The target is a CMP/dCMP-type deaminase domain-containing protein.

Target sequence: MPNQKFMRMAVKKALAGMKKGGGPFGACIVNEEGRVVACEGNSVVKGHSPVRHAEINAIEKACRKRKNHLLKNCTIYSTTEPCPMCFGAIHWAGIGKIVYGTEIKDAKKAGLRELCISAERMKRMGKSRVKIMGGFLKEEAKTIFEEWRRLKGRVNY

Starting minibinder: MADAIARAARDELGLDVEVIPLEEDPDSDGPPRIAMMPREGGDAEYIPLDPVRMSRAELRERLRELIAEAGSAAASADAIRRFIDELRRLQ

Structure prediction before any mutation:
């Protein structure tokens, strides 16, 4: 069963990160004992890297912390449905479960350039064993995009 | 004991928080063991703590930051001391 506190942690990371020039995304990786391994925001613009999505940052930090490229039996809580790049990273990391709030279309409506292929479609076509639960605390996760729309000087990417 | 810490925060500091266990970082000497995340103040960032290894001065400083971020009335120095005492007792 997914736990609300981990999604809320990811949401707060996204909101705090936006104050520091980050994008409107957060991700929190939790081990099978219910302990947080990493919780990161987006750093595409600030980090000058198109691949520095919240999920990528969280996976890299978690793997470096463990000195292991695998995050078996972990769950990733992502404020927004992982894009195809992040889905691939999640799959290669061996993460067992994805829990996400808002959908890719919600990010598109907020002005972000999305590669609109659903996580479920990526799973089906790639025959990935990852388990997916969407819409978890979706209304709380949507507040990230409400704040994003209000930010003067935001850079849509 | 995450629930007991959350109750103590409410009782001593008047804070409504989630207490979240953290996986230890094997490369860090004395890494944070929990995070305290206020339920109010939507953009208030959580704070990581190590109740056993951090000094009382460090814990006090982090707790003052959390209280300020949460938008709560300032807790007295005595309330913060009592919470730190309870936090360590619960370990």
């Amino acid at each position: 069963m997914p736990n609300q506190k981990f999604m809320r942690m990811a949401v707060k990371k996204a909101l705090a990160g936006m104050k520091k020039g980050g994008g409107p995304f957060g991700a929190c990786i939790v081990n099978e004992e219910g302990r947080v391994v990493a919780c990161e925001g987006n750093s595409v613009v600030k980090g000058h890297s198109p691949v520095r999505h919240a999920e990528i940052n969280a996976i890299e930090k978690a793997c470096r912390k463990r000195k292991n490229h695998l995050l078996k039996n972990c769950t990733i809580y992502s404020t927004t449905e992982p894009c195809p790049m992040c889905f691939g990273a999640i799959h290669w990391a061996g993460i067992g479960k994805i829990v996400y709030g808002t959908e890719i279309k919600d990010a598109k409506k907020a002005g972000l350039r999305e590669l609109c292929i659903s996580a479920e479609r990526m799973k089906r076509m790639g025959k990935s064993r990852v388990k997916i639960m969407g819409g978890f605390l979706k209304e709380e996760a949507k507040t990230i995009f409400e704040e994003w729309r209000r930010l003067k000087g935001r850079v849509n990417y | 004991m995450a629930d007991a810490i959350a109750r103590a925060a409410r009782d001593e500091l008047g804070l409504d928080v989630e207490v979240i266990p953290l996986e230890e970082d094997p490369d860090s000497d004395g890494p944070p063991r929990i995070a305290m995340m206020p339920r109010e103040g939507g953009d208030a960032e959580y704070i990581p703590l190590d109740p056993v290894r951090m000094s009382r001065a460090e814990l006090r400083e982090r707790l003052r930051e959390l209280i300020a971020e949460a938008g709560s009335a300032a807790a007295s120095a005595d309330a913060i001391r009592r919470f730190i005492d309870e936090l360590r007792r619960l370990q």

Nothing here is measured: the structures and binding outcomes are all predictions.

## Mutant 1

Q: Binder E23 hydrogen-bonds to target N31, pairs backbones with V36, touches V37 and forms a salt bridge with R66. Should I prioritize E23Y?

A: No, predicted binding falls sharply, so the starting design stays. The mutant has no reliable docked position, probably because a bulky, neutral ring cannot replace the carboxylate beside target N31 and R66.

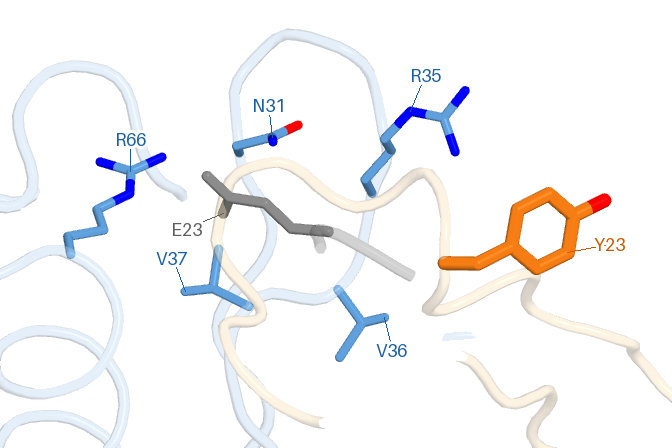
E23Y is overlaid on the earlier pose near target N31, V36 and R66, with the old side chain gray, the new one orange and target residues blue. Here and below, any dashes link polar atoms that lie close in one sampled model; the text goes by what most predictions agree on, which may be fewer bonds.

## Mutant 2

Q: Binder L22 rests against target V36, and binder G42 makes a backbone hydrogen bond to target K12. Would L22Y+G42L be a step backward?

A: No, it is a predicted step forward, and both mutations are kept. Y22 retains the contact and adds a backbone hydrogen bond to target R35, while L42 reaches target V11 and T143. Burying more surface may help, though neither mutation can be credited alone.

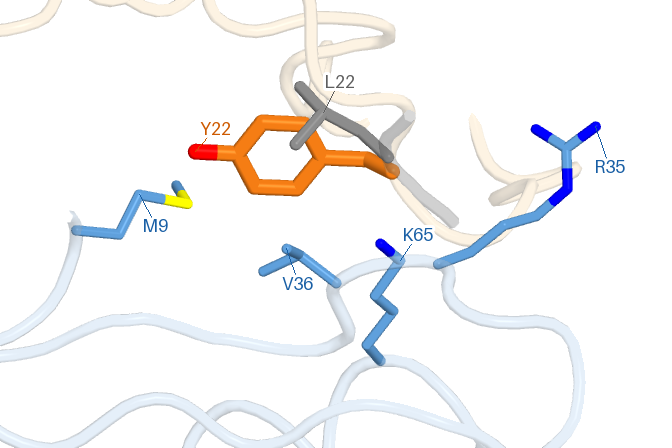
L22Y is shown with target M9, R35, V36 and K65.

## Mutant 3

Q: The backbone of binder loop residue A44 hydrogen-bonds to target K12. What happens to affinity with A44L?

A: Predicted affinity rises, and L44 is carried forward. It makes the same backbone bond, while binder Y46 loses its contact with target K12. These contacts do not explain the gain.

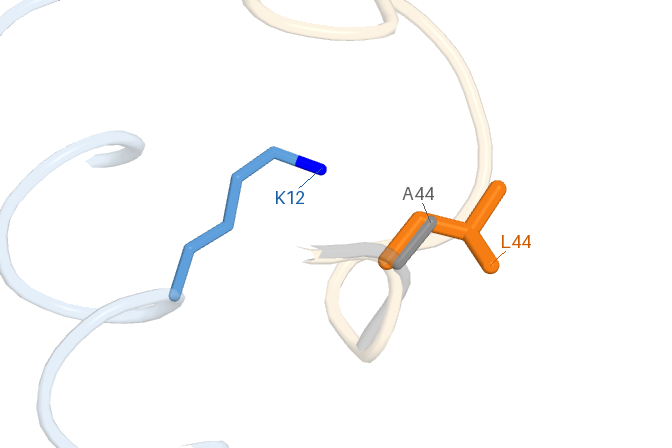
A44L is shown beside target K12.

## Mutant 4

Q: Binder D27 forms a salt bridge with target K67, and binder Y46 lies against target M9, K13 and C39, hydrogen-bonding to K13. Is D27S+Y46F an improvement or a regression?

A: Neither: it is predicted to match the best design so far and is not kept. S27 only grazes target K67, while F46 loses the hydrogen bond but adds contact with target K12. Extra packing may offset the lost polar interactions.

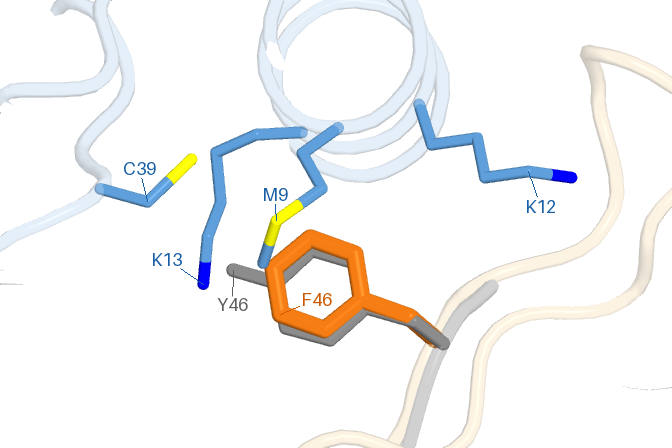
Y46F is shown with target M9, K12, K13 and C39.

## Mutant 5

Q: Binder I20, on the first strand, touches target K5 and F6, and binder L42 now sits against target R8 and E140. Is I20V+L42S a weaker or stronger partner?

A: Much weaker, by prediction, so it is dropped. V20 shifts to target F6 and M9, S42 makes only glancing contact, and binder E18 no longer rests on target K5. The smaller side chains probably bury too little surface.

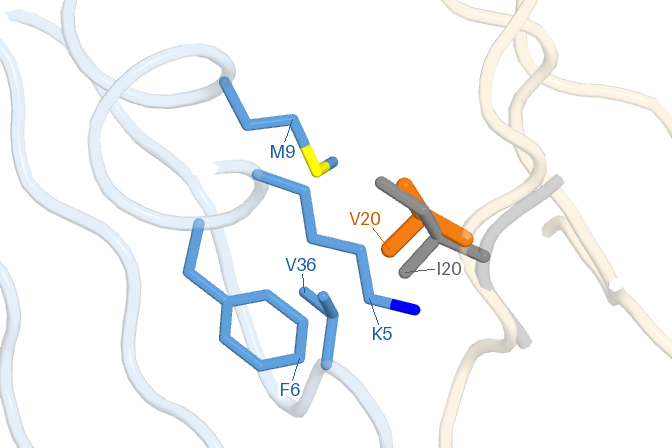
I20V is shown with target K5, F6, M9 and V36.

## Mutant 6

Q: Binder D27 pairs with target K67, while binder D43 just brushes target L15 and K19. Does D27P+D43T strengthen the binder's hold?

A: No, computed binding is far weaker, and the pair is discarded. No dependable binding mode emerges. Removing acids near target lysines may cost attraction, and proline may distort its loop.

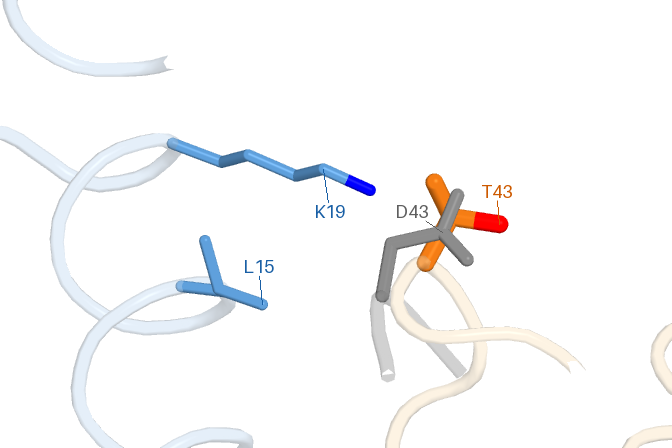
D43T is shown near target L15 and K19.

## Mutant 7

Q: Binder M37, on the second strand, nestles among target K5, R8, M9 and K12, and binder E40 skims that same K12. Should I prioritize M37R+E40D?

A: No, leave it out, as predicted binding drops steeply. The complex has no trustworthy arrangement. Arginine plausibly meets repulsion from this basic target helix, although E40D may contribute.

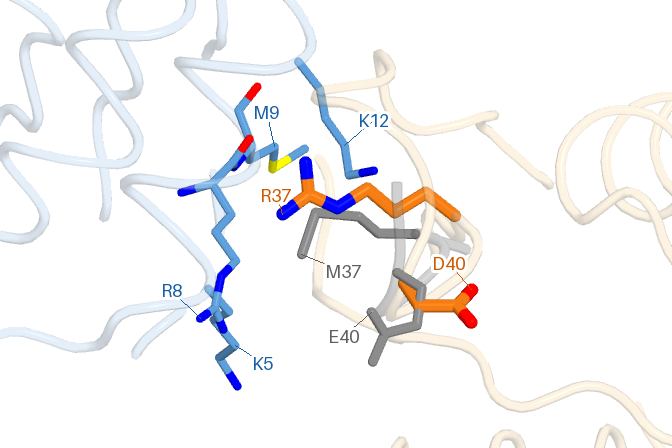
M37R+E40D is overlaid on the earlier pose with target K5, R8, M9 and K12.

## Mutant 8

Q: Binder L42 contacts target R8 and E140, and the backbone of binder L44 hydrogen-bonds to target K12. Would L42E+L44Q be a step backward?

A: Yes, modelled binding worsens greatly, so both leucines stay. The mutant cannot be placed with confidence. Polar replacements may cost the loop its hydrophobic packing, and E42 could repel target E140.

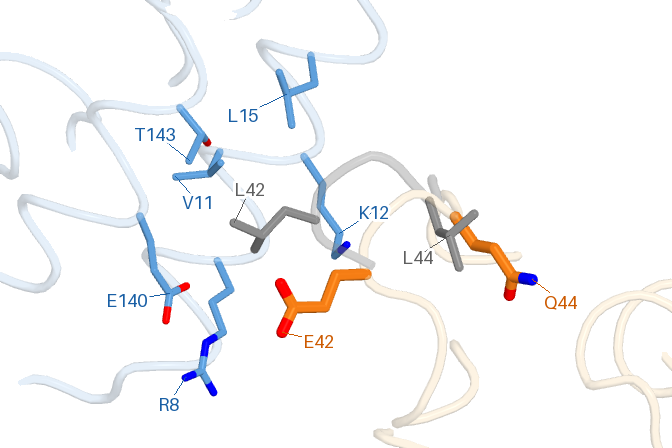
L42E+L44Q is shown with target R8, K12, E140 and their neighbors.

## Mutant 9

Q: Binder Y46 touches target M9, K13 and C39 and hydrogen-bonds to K13, while binder P48, on the third strand, has no lasting target contact. Is Y46F+P48E an improvement or a regression?

A: A predicted improvement, and it becomes the best design so far. F46 again trades the hydrogen bond for contact with target K12, and E48 lies at the fringe of target K13. Since Y46F brings no gain alongside D27S, the added negative charge may be helping, but neither pair isolates a mutation.

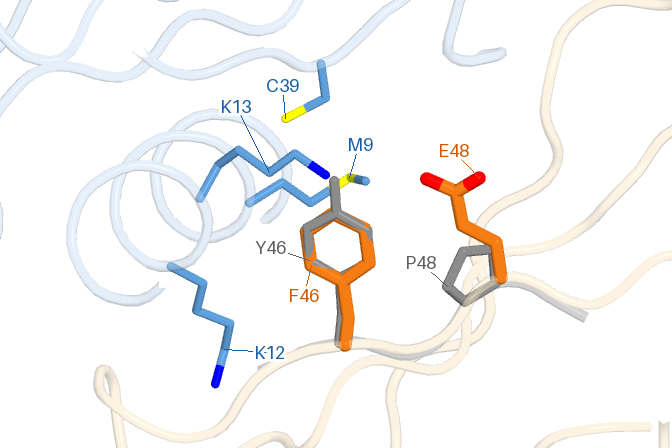
Y46F+P48E is shown with target M9, K12, K13 and C39.

## Mutant 10

Q: Binder P38 makes a backbone hydrogen bond to target K12, and binder L42 leans on target R8 and E140. Is P38R+L42S a weaker or stronger partner?

A: Far weaker, the prediction suggests, and it is not kept. Neither new residue holds a steady contact. Binder G41 also loses its backbone bond to target K12, and binder E45 leaves target A16 and K20, suggesting that the whole loop pulls away.

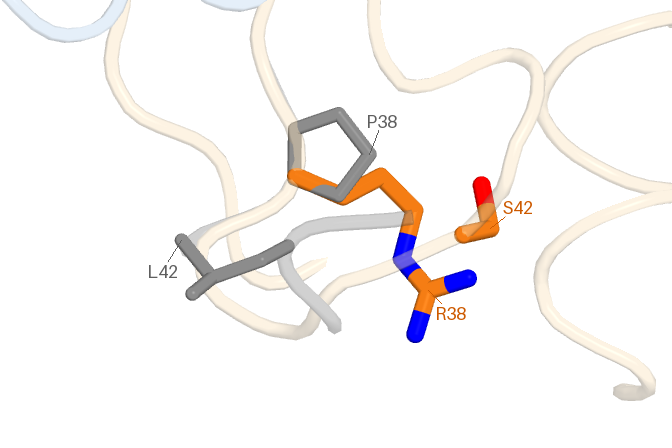
P38R+L42S is shown with the old binder overlaid on the new pose and no target residue near enough to draw.

## Mutant 11

Q: Binder M37 fits against target K5, R8, M9 and K12, and binder L42 against target R8 and E140. Does M37Q+L42R strengthen binding?

A: No, expected binding is much weaker, so both mutations are dropped. Q37 scarcely reaches target R8, R42 has no stable partner, and binder G41 and L44 lose their bonds to target K12. Hydrophobic side chains here may keep the loop backbone in place.

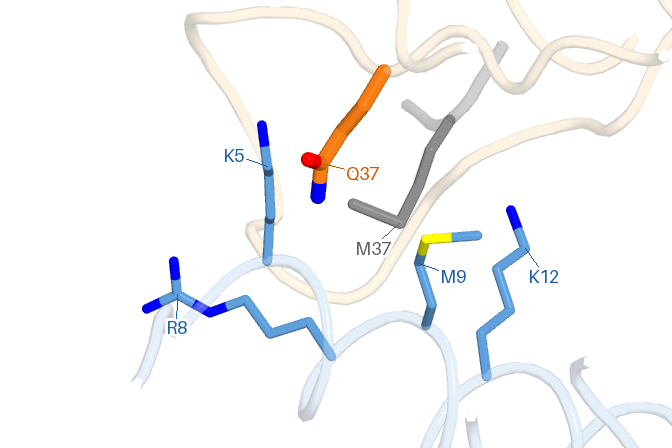
M37Q is shown with target K5, R8, M9 and K12.

## Mutant 12

Q: Binder Y22 touches target V36, and binder M37 lies along the target helix from K5 to K12. Should I prioritize Y22E+M37D?

A: No, predicted binding falls heavily, and the pair is set aside. No convincing complex forms. Even beside a basic helix, acids apparently cannot replace the packing of these larger side chains.

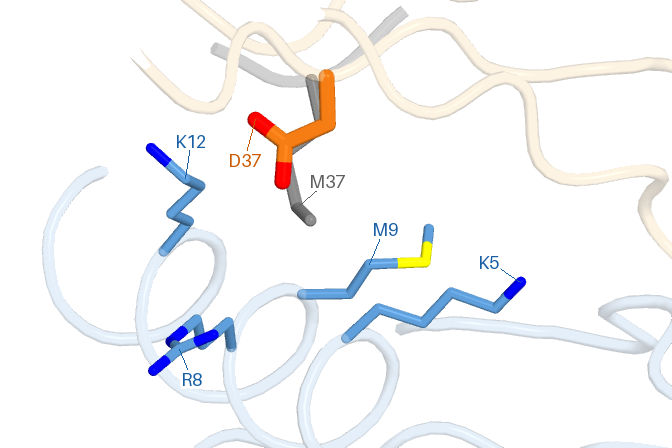
M37D is overlaid on the earlier pose with target K5, R8, M9 and K12.

## Mutant 13

Q: Binder E23 engages target N31, V36, V37 and R66, while the backbone of binder P38 bonds to target K12. Would E23M+P38L be a step backward?

A: Yes, a large one in predicted binding, so neither mutation stays. The docking is uncertain. Methionine, like tyrosine, lacks the carboxylate for target R66, and losing proline may also loosen the binder's backbone.

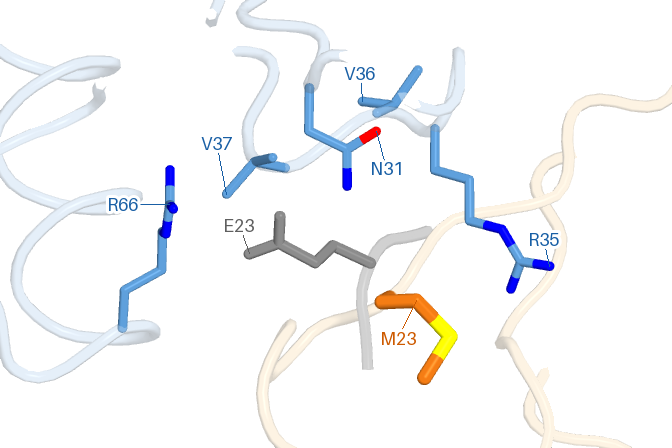
E23M is shown with target N31, R35, V36, V37 and R66.

## Mutant 14

Q: Binder E18, on the first strand, lies against target K5 and forms a salt bridge with it. What happens to affinity with E18I?

A: Computed affinity plunges, and E18 stays. The mutant finds no well-defined position, which suggests that the charge pair matters and a branched hydrocarbon is no substitute.

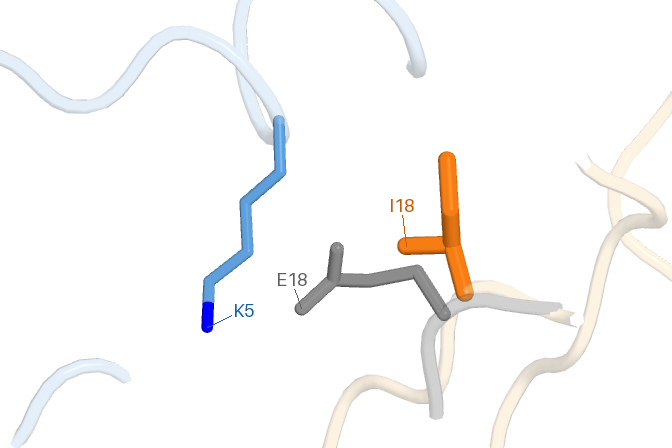
E18I is overlaid on the earlier pose beside target K5.

## Mutant 15

Q: Binder P38, on the second strand, hydrogen-bonds to target K12 through its backbone. Is P38G an improvement or a regression?

A: A large predicted regression, so proline stays. G38 hardly meets target K12, binder L42 leaves target R8 and E140, and binder E45 loses its salt bridge to target K20. Glycine has the same carbonyl, so proline's rigidity probably positions both that group and the following loop.

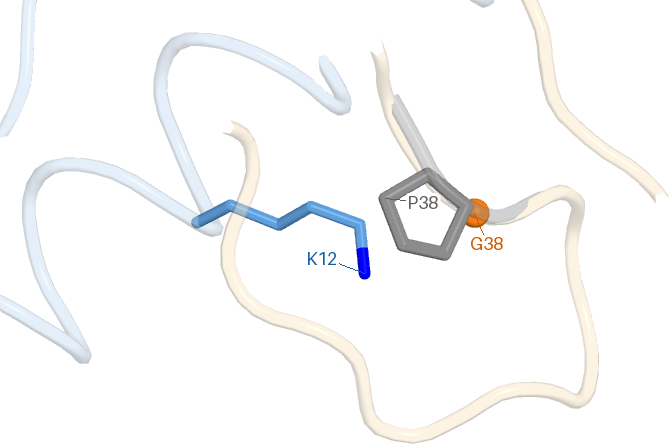
P38G is shown beside target K12.

## Mutant 16

Q: Binder D43 lightly contacts target L15 and K19, and binder L44 makes a backbone bond to target K12. Is D43E+L44A a weaker or stronger partner?

A: Apparently neither, by prediction, and the best design so far stands. A44 keeps the bond, E43 sits near the like-charged target E147, and binder D25 gains a salt bridge to target K65. Binder L42 and F46 lose some packing, so gains and losses may cancel.

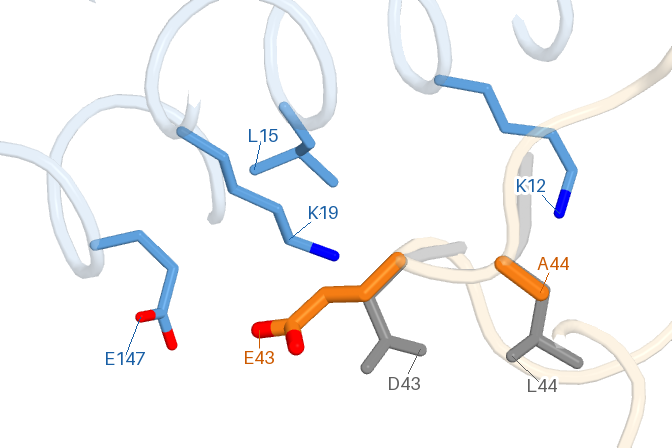
D43E+L44A is shown with target K12, L15, K19 and E147.

## Mutant 17

Q: Binder loop residue E45 touches target A16 and forms a salt bridge with K20. Does E45D strengthen the binder's hold?

A: No, predicted binding stays roughly level, and E45 is retained. The shorter D45 still touches target A16 but loses the salt bridge, which therefore seems to contribute little.

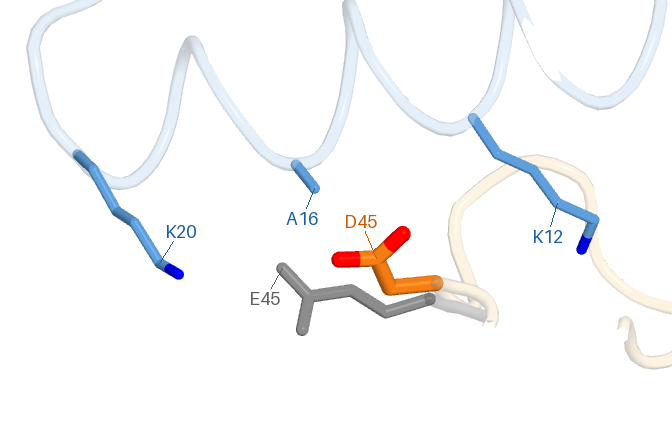
E45D is shown with target K12, A16 and K20.

## The best design and what the target wants

The best design carries L22Y+G42L+A44L+Y46F+P48E. It is predicted to bind far better than the start, with a confidently modelled interface.

Final sequence: MADAIARAARDELGLDVEVIPYEEDPDSDGPPRIAMMPREGLDLEFIELDPVRMSRAELRERLRELIAEAGSAAASADAIRRFIDELRRLQ

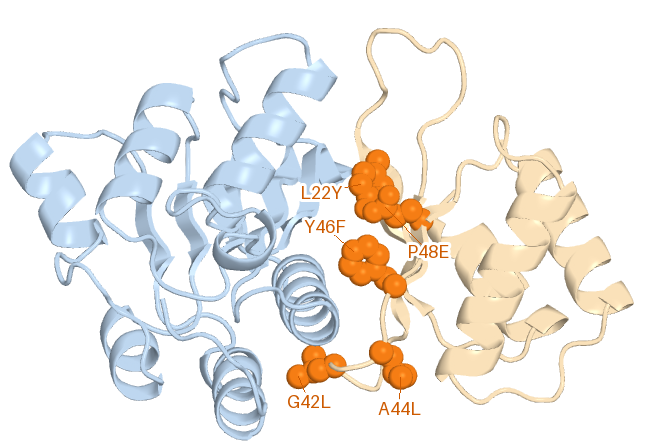
The final complex is shown with the target pale blue, the binder pale orange and the side chains changed from the start as orange spheres.

The predictions favor a binder whose first strand pairs with the backbone of target V36 through P21 and E23. They also favor glutamates at binder positions 18 and 23, facing target K5 and R66.

Along the target's basic helix, they favor hydrophobic side chains: binder I20, M37 and L42, with an aromatic ring at 46, though this evidence comes from paired mutations. A rigid binder P38 appears to organize the loop, letting the backbones at 38, 41 and 44 bond to target K12. Leucine at 44 helps on its own, although alanine is tolerated alongside D43E, and an acid at 48 may help.

The changes to avoid are removing the acid at binder 18 or 23, replacing P38, and putting polar or charged residues at 37 or 42. The salt bridges from binder 27 and 45 appear more dispensable.